# Designing a minibinder against a Micromonospora DUF4145 domain-containing protein

Target sequence: MGLMAGNKESPRMSLICAGCEKPSSCVIAGELMYQENPSSDGWSPPTRIALVQCEHCRGPLLVGREHLGPGVEWDDPFVMWPPQHRLLSTAIPAGLRSIHEEARTCFKAKAYRASVVMVRRTIEGVCAENGVEESVLRRSLEALNKAGVIDGRLLEWAQELRVLGNAGAHYTEESITRQDAEDALALAEALLDYVFVLTAKFQEFQQRRAGGKG

Starting binder: REYVFFSRRRRIRVSVRESRTSEGHRILTFTISFPGGDEEIQLVLELDRNGNIALVATAKTAEEFRFSDDGSPAPPVVVLRLRRRRRRRRR

Folding the sequences together gives this model.
Amino acid sequence: MGLMAGNKESPRMSLICAGCEKPSSCVIAGELMYQENPSSDGWSPPTRIALVQCEHCRGPLLVGREHLGPGVEWDDPFVMWPPQHRLLSTAIPAGLRSIHEEARTCFKAKAYRASVVMVRRTIEGVCAENGVEESVLRRSLEALNKAGVIDGRLLEWAQELRVLGNAGAHYTEESITRQDAEDALALAEALLDYVFVLTAKFQEFQQRRAGGKG
Amino acid sequence: REYVFFSRRRRIRVSVRESRTSEGHRILTFTISFPGGDEEIQLVLELDRNGNIALVATAKTAEEFRFSDDGSPAPPVVVLRLRRRRRRRRR
Repeated sequence: MGLMAGNKESPRMSLICAGCEKPSSCVIAGELMYQENPSSDGWSPPTRIALVQCEHCRGPLLVGREHLGPGVEWDDPFVMWPPQHRLLSTAIPAGLRSIHEEARTCFKAKAYRASVVMVRRTIEGVCAENGVEESVLRRSLEALNKAGVIDGRLLEWAQELRVLGNAGAHYTEESITRQDAEDALALAEALLDYVFVLTAKFQEFQQRRAGGKG
Repeated sequence: REYVFFSRRRRIRVSVRESRTSEGHRILTFTISFPGGDEEIQLVLELDRNGNIALVATAKTAEEFRFSDDGSPAPPVVVLRLRRRRRRRRR
């Protein structure tokens, strides 16, 4: 879709609102286009930047869209503001929500090592909330998988987060990058959501595979 | 006021300042910084007490730019749709 310049009915943009987390047809209040000067770092995609308002919560958002290439449509919108906090469902136990919010606080303060350590504590809490407490976290996560709480792919992710959290806790010259911490937070949030919120979808998957596990 | 940096694979920085008028209207001023230069664009959004948009404006501090409909580069121009104020006339 091209540049929006309407005055009869306000154009709209579909996205998931960062404030209320509902799919929304947001009213576009204003929009501009931007492209970097290509002379220094090569070509970069042009970006549309829009001020929009959510139809549900009435919250304002600043939203960007990237062009996918000549003759191609613009990409899906991404929210630039407010920050894309993953609001944790109240189905997630309050203790786990608290630990994860602390991990987010560390991230905002650029304390990336502390952030990944708190992510590891979140994973420990997931095990405990599901009645699993082995001598070491690695085996606790394996027990979660054996119990069917997480599948093999999620087990793999949780083990990587455990290893990363251990690296953050040790006095070493290794640094934990911003990207490492951001990825860890995102994966931890996905794990929490899967285990405590998306159980019905996981149970459907298991039912499709027709039980009868050995 | 807290600065919000947005970055995925881009280095476009966004800072936001929020204030209120004596009438309780929210004013959001977005300062958008583009990579590769000192260019800034300010976007201002004013919401009345009921959450209705009262004003959208820009205070350009950067070179204007624009794109053709297919996304290819074109001479810079800023295209912004402004909404009329919803407040009554005043002196």

All structures and binding effects here are model predictions, and experiments might show something different.

## Around the target's Leu32, Pro60 and Glu66

Q: In the first round, how do the binder mutations V14Y, L43Y, N52Q and L80Y affect the favourability of binding?

A: It is predicted to be about the same, so the starting binder remains the reference. Binder Tyr14 and Tyr43 keep their strands' packing and add hydrogen bonds to the target backbone. However, binder Gln52 loses its predecessor's hydrogen bond to target Arg58, and Tyr80 comes away from the target. Gains and losses may cancel.

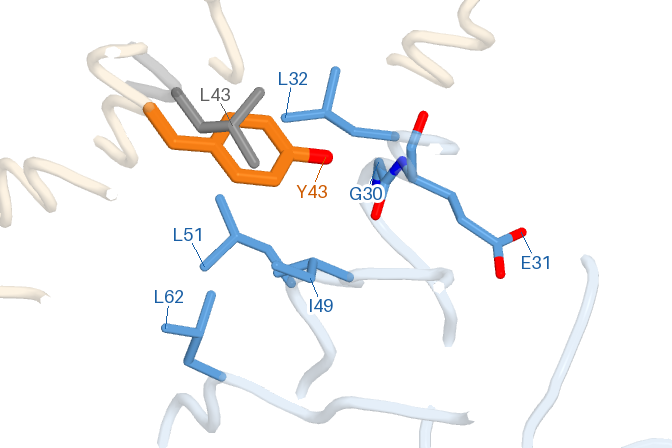
L43Y near target Gly30, Glu31, Leu32 and Leu51, with the old side chain gray, the new one orange and target residues blue. Here and below, any dashes link polar atoms that lie close in one sampled model; the text follows the consensus of the predictions, so the two can differ.

Q: Should I worry that R10Q, P35K, L47K and D70A might wreck binding?

A: Yes, predicted binding is far worse. Binder Leu47 rests against target Pro60 in the reference, but Lys47 makes no lasting contact, perhaps because a charge suits that nonpolar ring poorly. Binder Gln10 hydrogen-bonds to target Thr47 and Glu66 in a shifted pose, without rescuing the set.

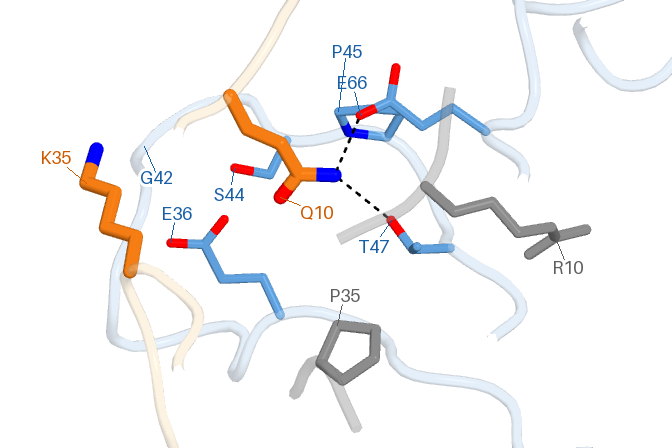
R10Q and P35K near target Glu36, Pro45, Thr47 and Glu66, with the old binder laid onto the new pose.

Q: Which way does affinity move with R10S, L47N, F65P and F67Y?

A: Downward, by prediction. Binder Pro65 and Tyr67 find new contacts around target Pro46 and His67, but polar Asn47 leaves target Pro60. Binder Ile32 and Leu43 also lose target Leu62 and Leu51, respectively. New loop contacts seem a poor exchange for this hydrophobic packing.

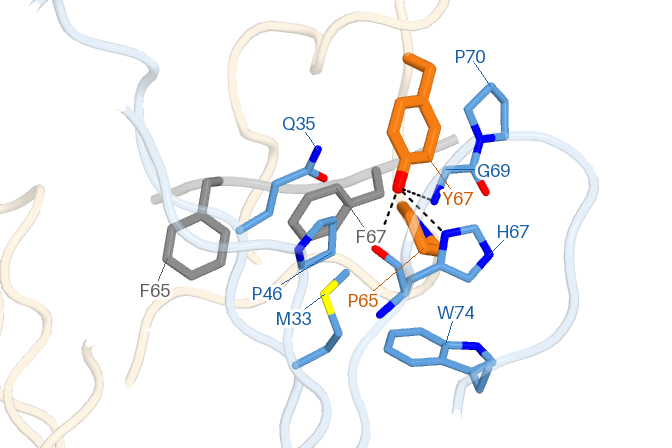
F67Y and F65P near target Pro46, His67, Pro70 and Trp74, with the old binder laid onto the new pose.

Q: How do E2D, I53L, D69Q and G71L change affinity?

A: They probably leave its predicted level unchanged. Binder Leu53 touches target Gln53, as isoleucine does, and also reaches Ala29. The other mutated positions stay off the target.

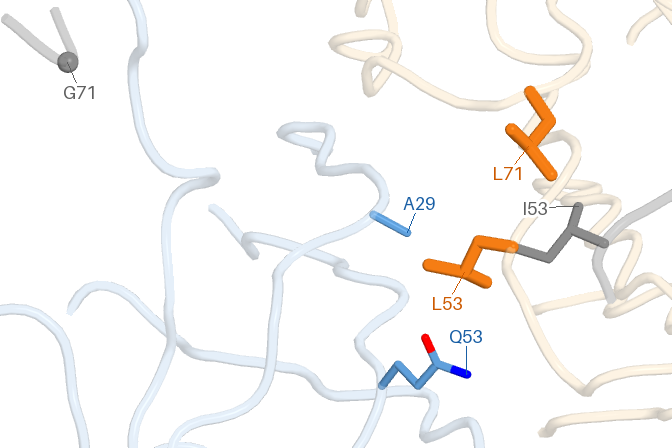
I53L and G71L with target Ala29 and Gln53, the old binder laid onto the new pose.

Q: Good or bad for binding: R8I, V56Y, P73N and V79I?

A: Neither, in the model. Binder Ile8 now meets target Leu68, and Tyr56 hydrogen-bonds to the backbone of target Ala29, while Ile79 loses valine's contact with target Leu3. The starting binder is still the reference.

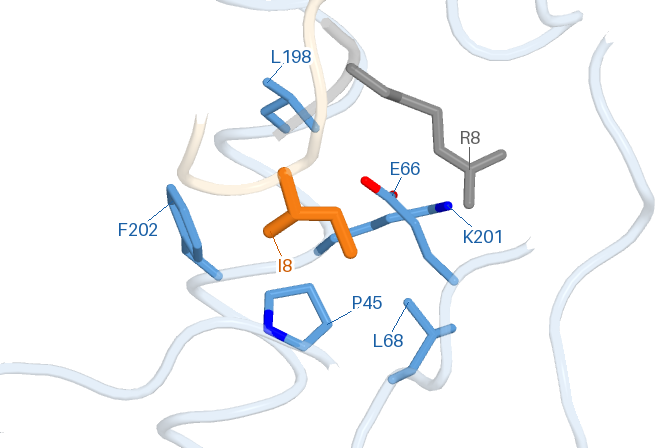
R8I near target Pro45, Glu66 and Leu68, with the old binder laid onto the new pose.

## Around the target's Tyr34, Arg58 and Trp81

Q: What happens to the favourability of binding with E39T, I41L, G51R and T58F?

A: It is predicted to rise, and this design becomes the reference. Binder Thr39, in a loop, gains contact with target Tyr34. Binder Leu41 moves from target Leu32 to Tyr34, while Phe58 covers Leu32. Binder Arg51 keeps glycine's backbone hydrogen bonds to target Gln53 and Arg58, adds one to the Cys57 backbone and lies against Arg58. Broader coverage of nonpolar surface may help, but no mutation is tested alone.

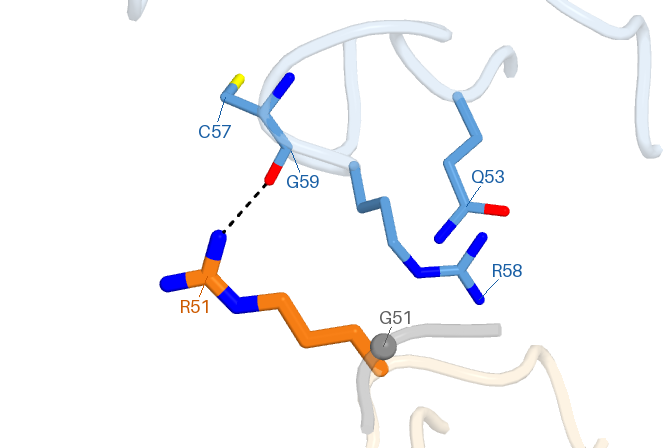
G51R beside target Gln53, Cys57, Arg58 and Gly59.

Q: Is there reason to fear that R1K, Y3F, R8M and R9Q will spoil binding?

A: No, predicted binding holds about steady. Binder Phe3 keeps tyrosine's packing on target Trp81 and Leu87 but loses the hydrogen bond to the Met80 backbone. Binder Met8 gives up a salt bridge to target Asp75, while Gln9 bonds to target Glu66. These peripheral polar contacts appear exchangeable.

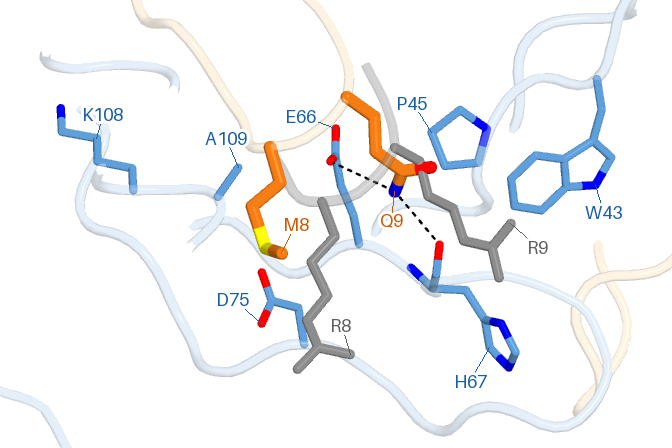
R9Q and R8M near target Pro45, Glu66, His67 and Asp75.

Q: In which direction do F5N, L28P, L45R and F58I take affinity?

A: Steeply downward, the model predicts. Binder Asn5 loses phenylalanine's packing on target Phe78 and Val79, and Ile58 leaves target Leu32. Binder Pro28 and Arg45 still touch target Pro60, but proline can disrupt a strand, and arginine brings charge to a nonpolar patch. Several could share the blame.

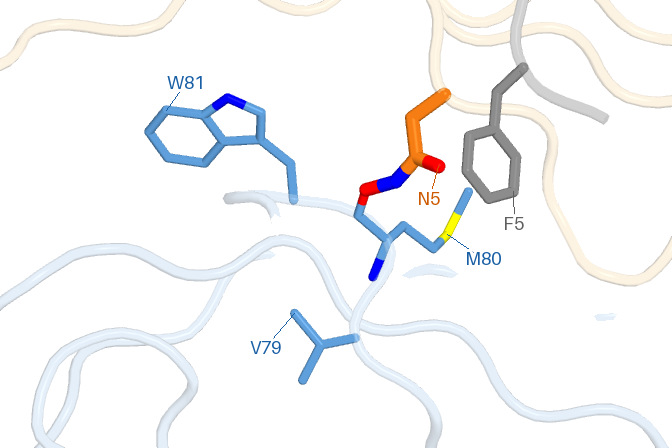
F5N near target Val79, Met80 and Trp81, with the old binder laid onto the new pose.

Q: What do V16L, F34Y, F65L and R83F do to affinity?

A: They lower it in the prediction. Binder Leu16 still meets target Trp81, and binder Tyr34 still meets the target's own Tyr34. The pose shifts and binder Tyr3 loses its bond to the target's Met80 backbone, but the contacts offer no clear explanation.

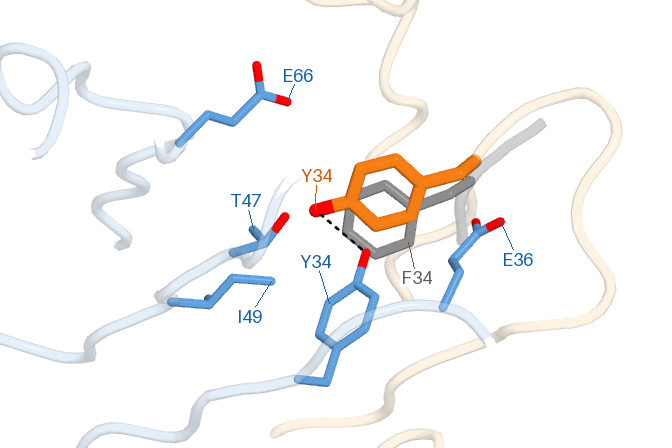
F34Y near target Tyr34, Glu36 and Ile49, with the old binder laid onto the new pose.

Q: Are V16S, F34V, E64P and F65P good or bad for binding?

A: Neither, as computed. Binder Ser16 replaces packing against target Trp81 with a hydrogen bond, and Val34 still reaches target Tyr34. Both prolines sit off the target. Smaller side chains seem acceptable at binder positions 16 and 34.

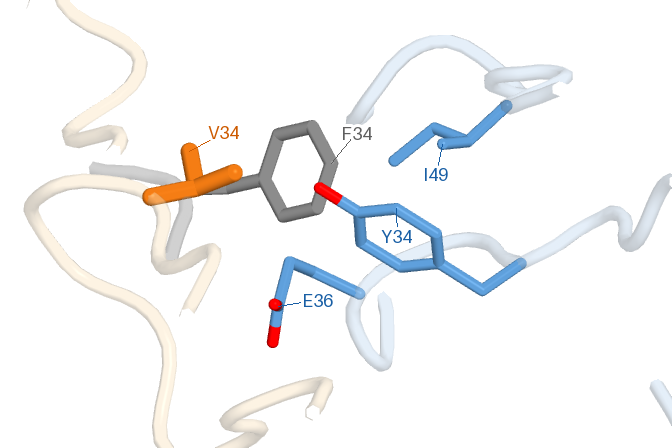
F34V near target Tyr34, Glu36 and Ile49.

## The target's strand face and the Phe78–Met80 stretch

Q: How does the favourability of binding respond to R9F, L28K, L43W and V44M?

A: It is predicted to fall. Binder Trp43 spreads from target Leu51 onto Gly30 through Leu32 and Ile49, and Phe9 gains packing but loses a hydrogen bond to the target's Leu68 backbone. Binder Lys28 brings charge against target Pro60 and Trp81, which may cost more than the added packing repays.

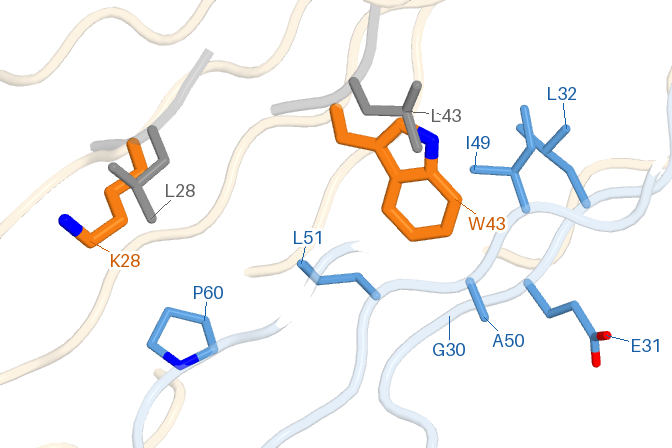
L43W and L28K near target Leu32, Ile49, Leu51 and Pro60.

Q: Should I be worried about R1Y, F5Y, R10N and R51Q?

A: No, they seem to leave modelled binding alone. Binder Gln51 reproduces arginine's contacts with target Gln53, Cys57 and Arg58. Binder Asn10 hydrogen-bonds to target Glu66 in place of a salt bridge. Neither site appears to require a positive charge.

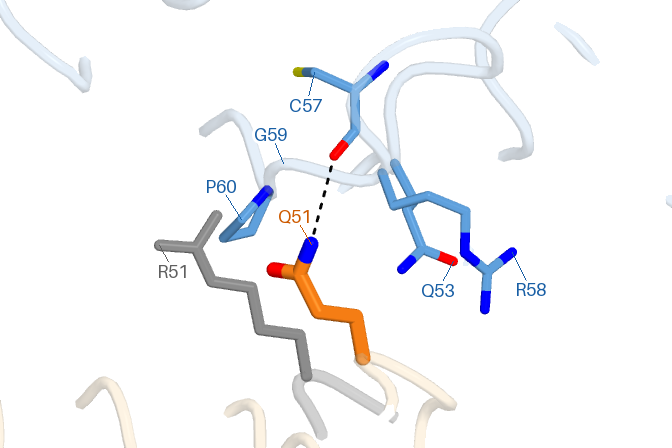
R51Q beside target Gln53, Cys57 and Arg58.

Q: Where does affinity go with F5Y, E63Q, F65V and F67D?

A: It stays about level in the prediction. Binder Tyr5 keeps target Phe78 and Met80 while releasing Val79. Binder Asp67 loses phenylalanine's contact with target Met33, suggesting that this loop contributes little.

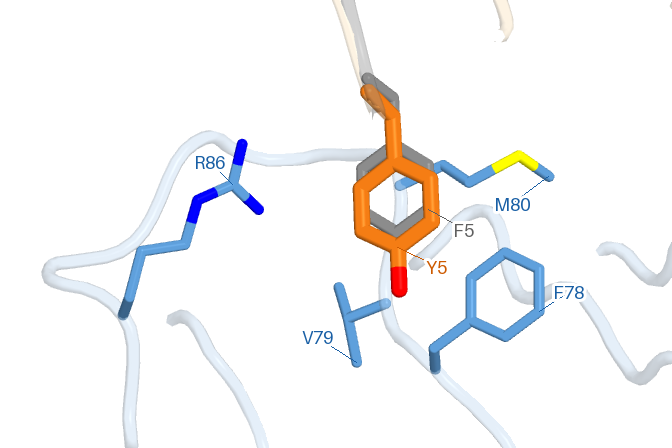
F5Y near target Phe78, Val79 and Met80, with the old binder laid onto the new pose.

Q: How do R1M, Y3M, F5V and F67V alter affinity?

A: Hardly at all, as modelled. Binder Met3 retains contact with target Trp81, and Val5 still reaches target Phe78 and Met80. The binder's first strand apparently manages without these aromatic rings.

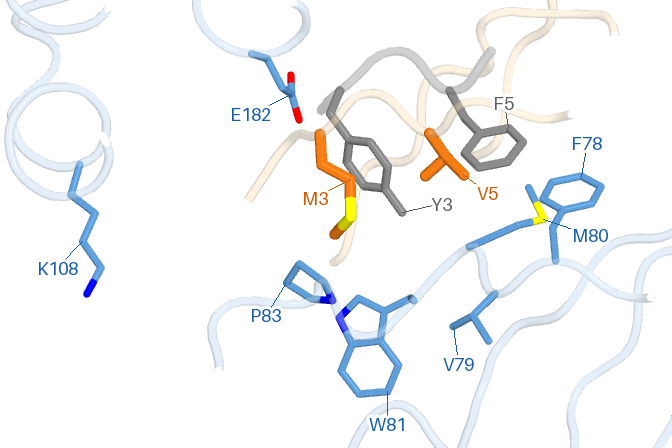
Y3M and F5V near target Phe78, Met80, Trp81 and Pro83.

Q: Good or bad for binding: R1K, F6L, L45R and F65Y?

A: Very bad, by prediction. Binder Arg45 replaces leucine against target Pro60, while the other mutated residues make no lasting target contact. Binder Arg10 also loses its salt bridge to target Glu66. L45R appears in both large drops from this reference, making charge at this site the leading suspect, though it is never isolated.

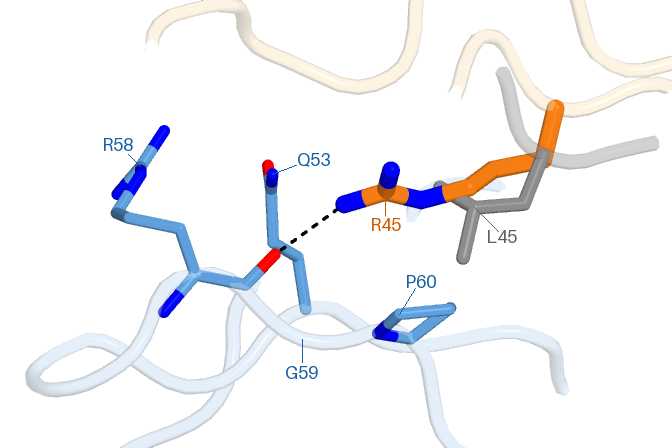
L45R near target Arg58, Gly59 and Pro60, with the old binder laid onto the new pose.

Q: How is the favourability of binding affected by I32F, L43M, F58G and L80M?

A: It is predicted to be roughly unaffected. Binder Gly58 gives up target Leu32, but binder Phe32 reaches it while keeping target Ile49 and Leu62. Binder Met43 retains target Leu51. One ring may be standing in for another.

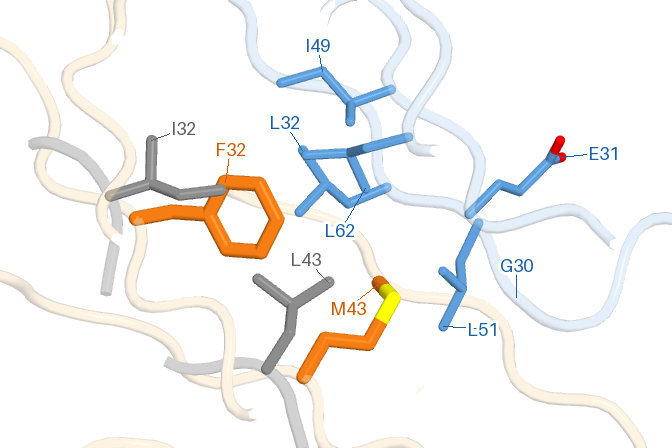
L43M and I32F near target Leu32, Ile49, Leu51 and Leu62, with the old binder laid onto the new pose.

Q: Should I worry that F5V, L28I, L47M and N50D might harm binding?

A: No, they are predicted to enhance it, and this design becomes the reference. Binder Met47 keeps target Pro60 covered, and Ile28 keeps target Trp81 while leaving Pro60. Binder Val5 holds target Phe78 and Met80, and binder Val14 and Ile32 now reach Met80 too. Binder Asp50 only grazes target Arg58, although their charges are complementary. Valine and isoleucine suit strands, which may help, but F5V also appears in a neutral round, and no single mutation can take the credit.

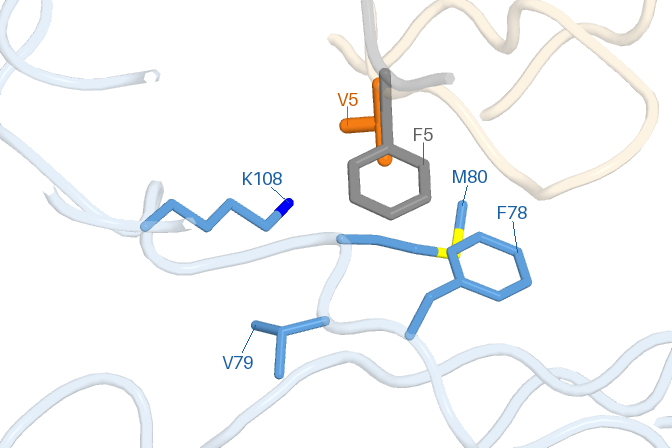
F5V near target Phe78, Val79 and Met80.

## The whole interface

The best design overall carries E39T, I41L, G51R and T58F together with F5V, L28I, L47M and N50D. It is predicted to bind better than the starting binder, and its modelled interface is confident.

Final binder: REYVVFSRRRRIRVSVRESRTSEGHRIITFTISFPGGDTELQLVLEMDRDRNIALVAFAKTAEEFRFSDDGSPAPPVVVLRLRRRRRRRRR

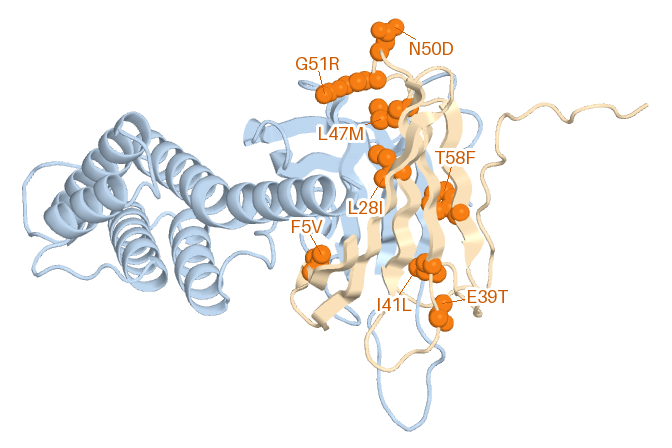
The final complex, with the target pale blue, the binder pale orange and side chains that differ from the start as orange spheres.

The predictions favor a binder whose strands lay nonpolar side chains across the target's strands. Binder Phe30, Ile32 and Leu43 cover target Ile49, Leu51 and Leu62, while Leu45 and Met47 cover Pro60. Binder Val5, Ile12, Val14, Val16 and Ile28 meet target Phe78, Met80 and Trp81. Binder Phe34, Thr39 and Leu41 surround target Tyr34, and Phe58 covers Leu32.

The rim is more forgiving. Binder position 51 needs to hydrogen-bond around target Gln53 to Arg58, which arginine and glutamine both do, and position 10 accepts arginine or asparagine against target Thr47 and Glu66.

Avoid charged or polar residues at binder positions 45 and 47, and lysine or proline at 28, since every set containing one is predicted to bind worse. Extra bulk or new loop contacts do not reliably improve predicted binding.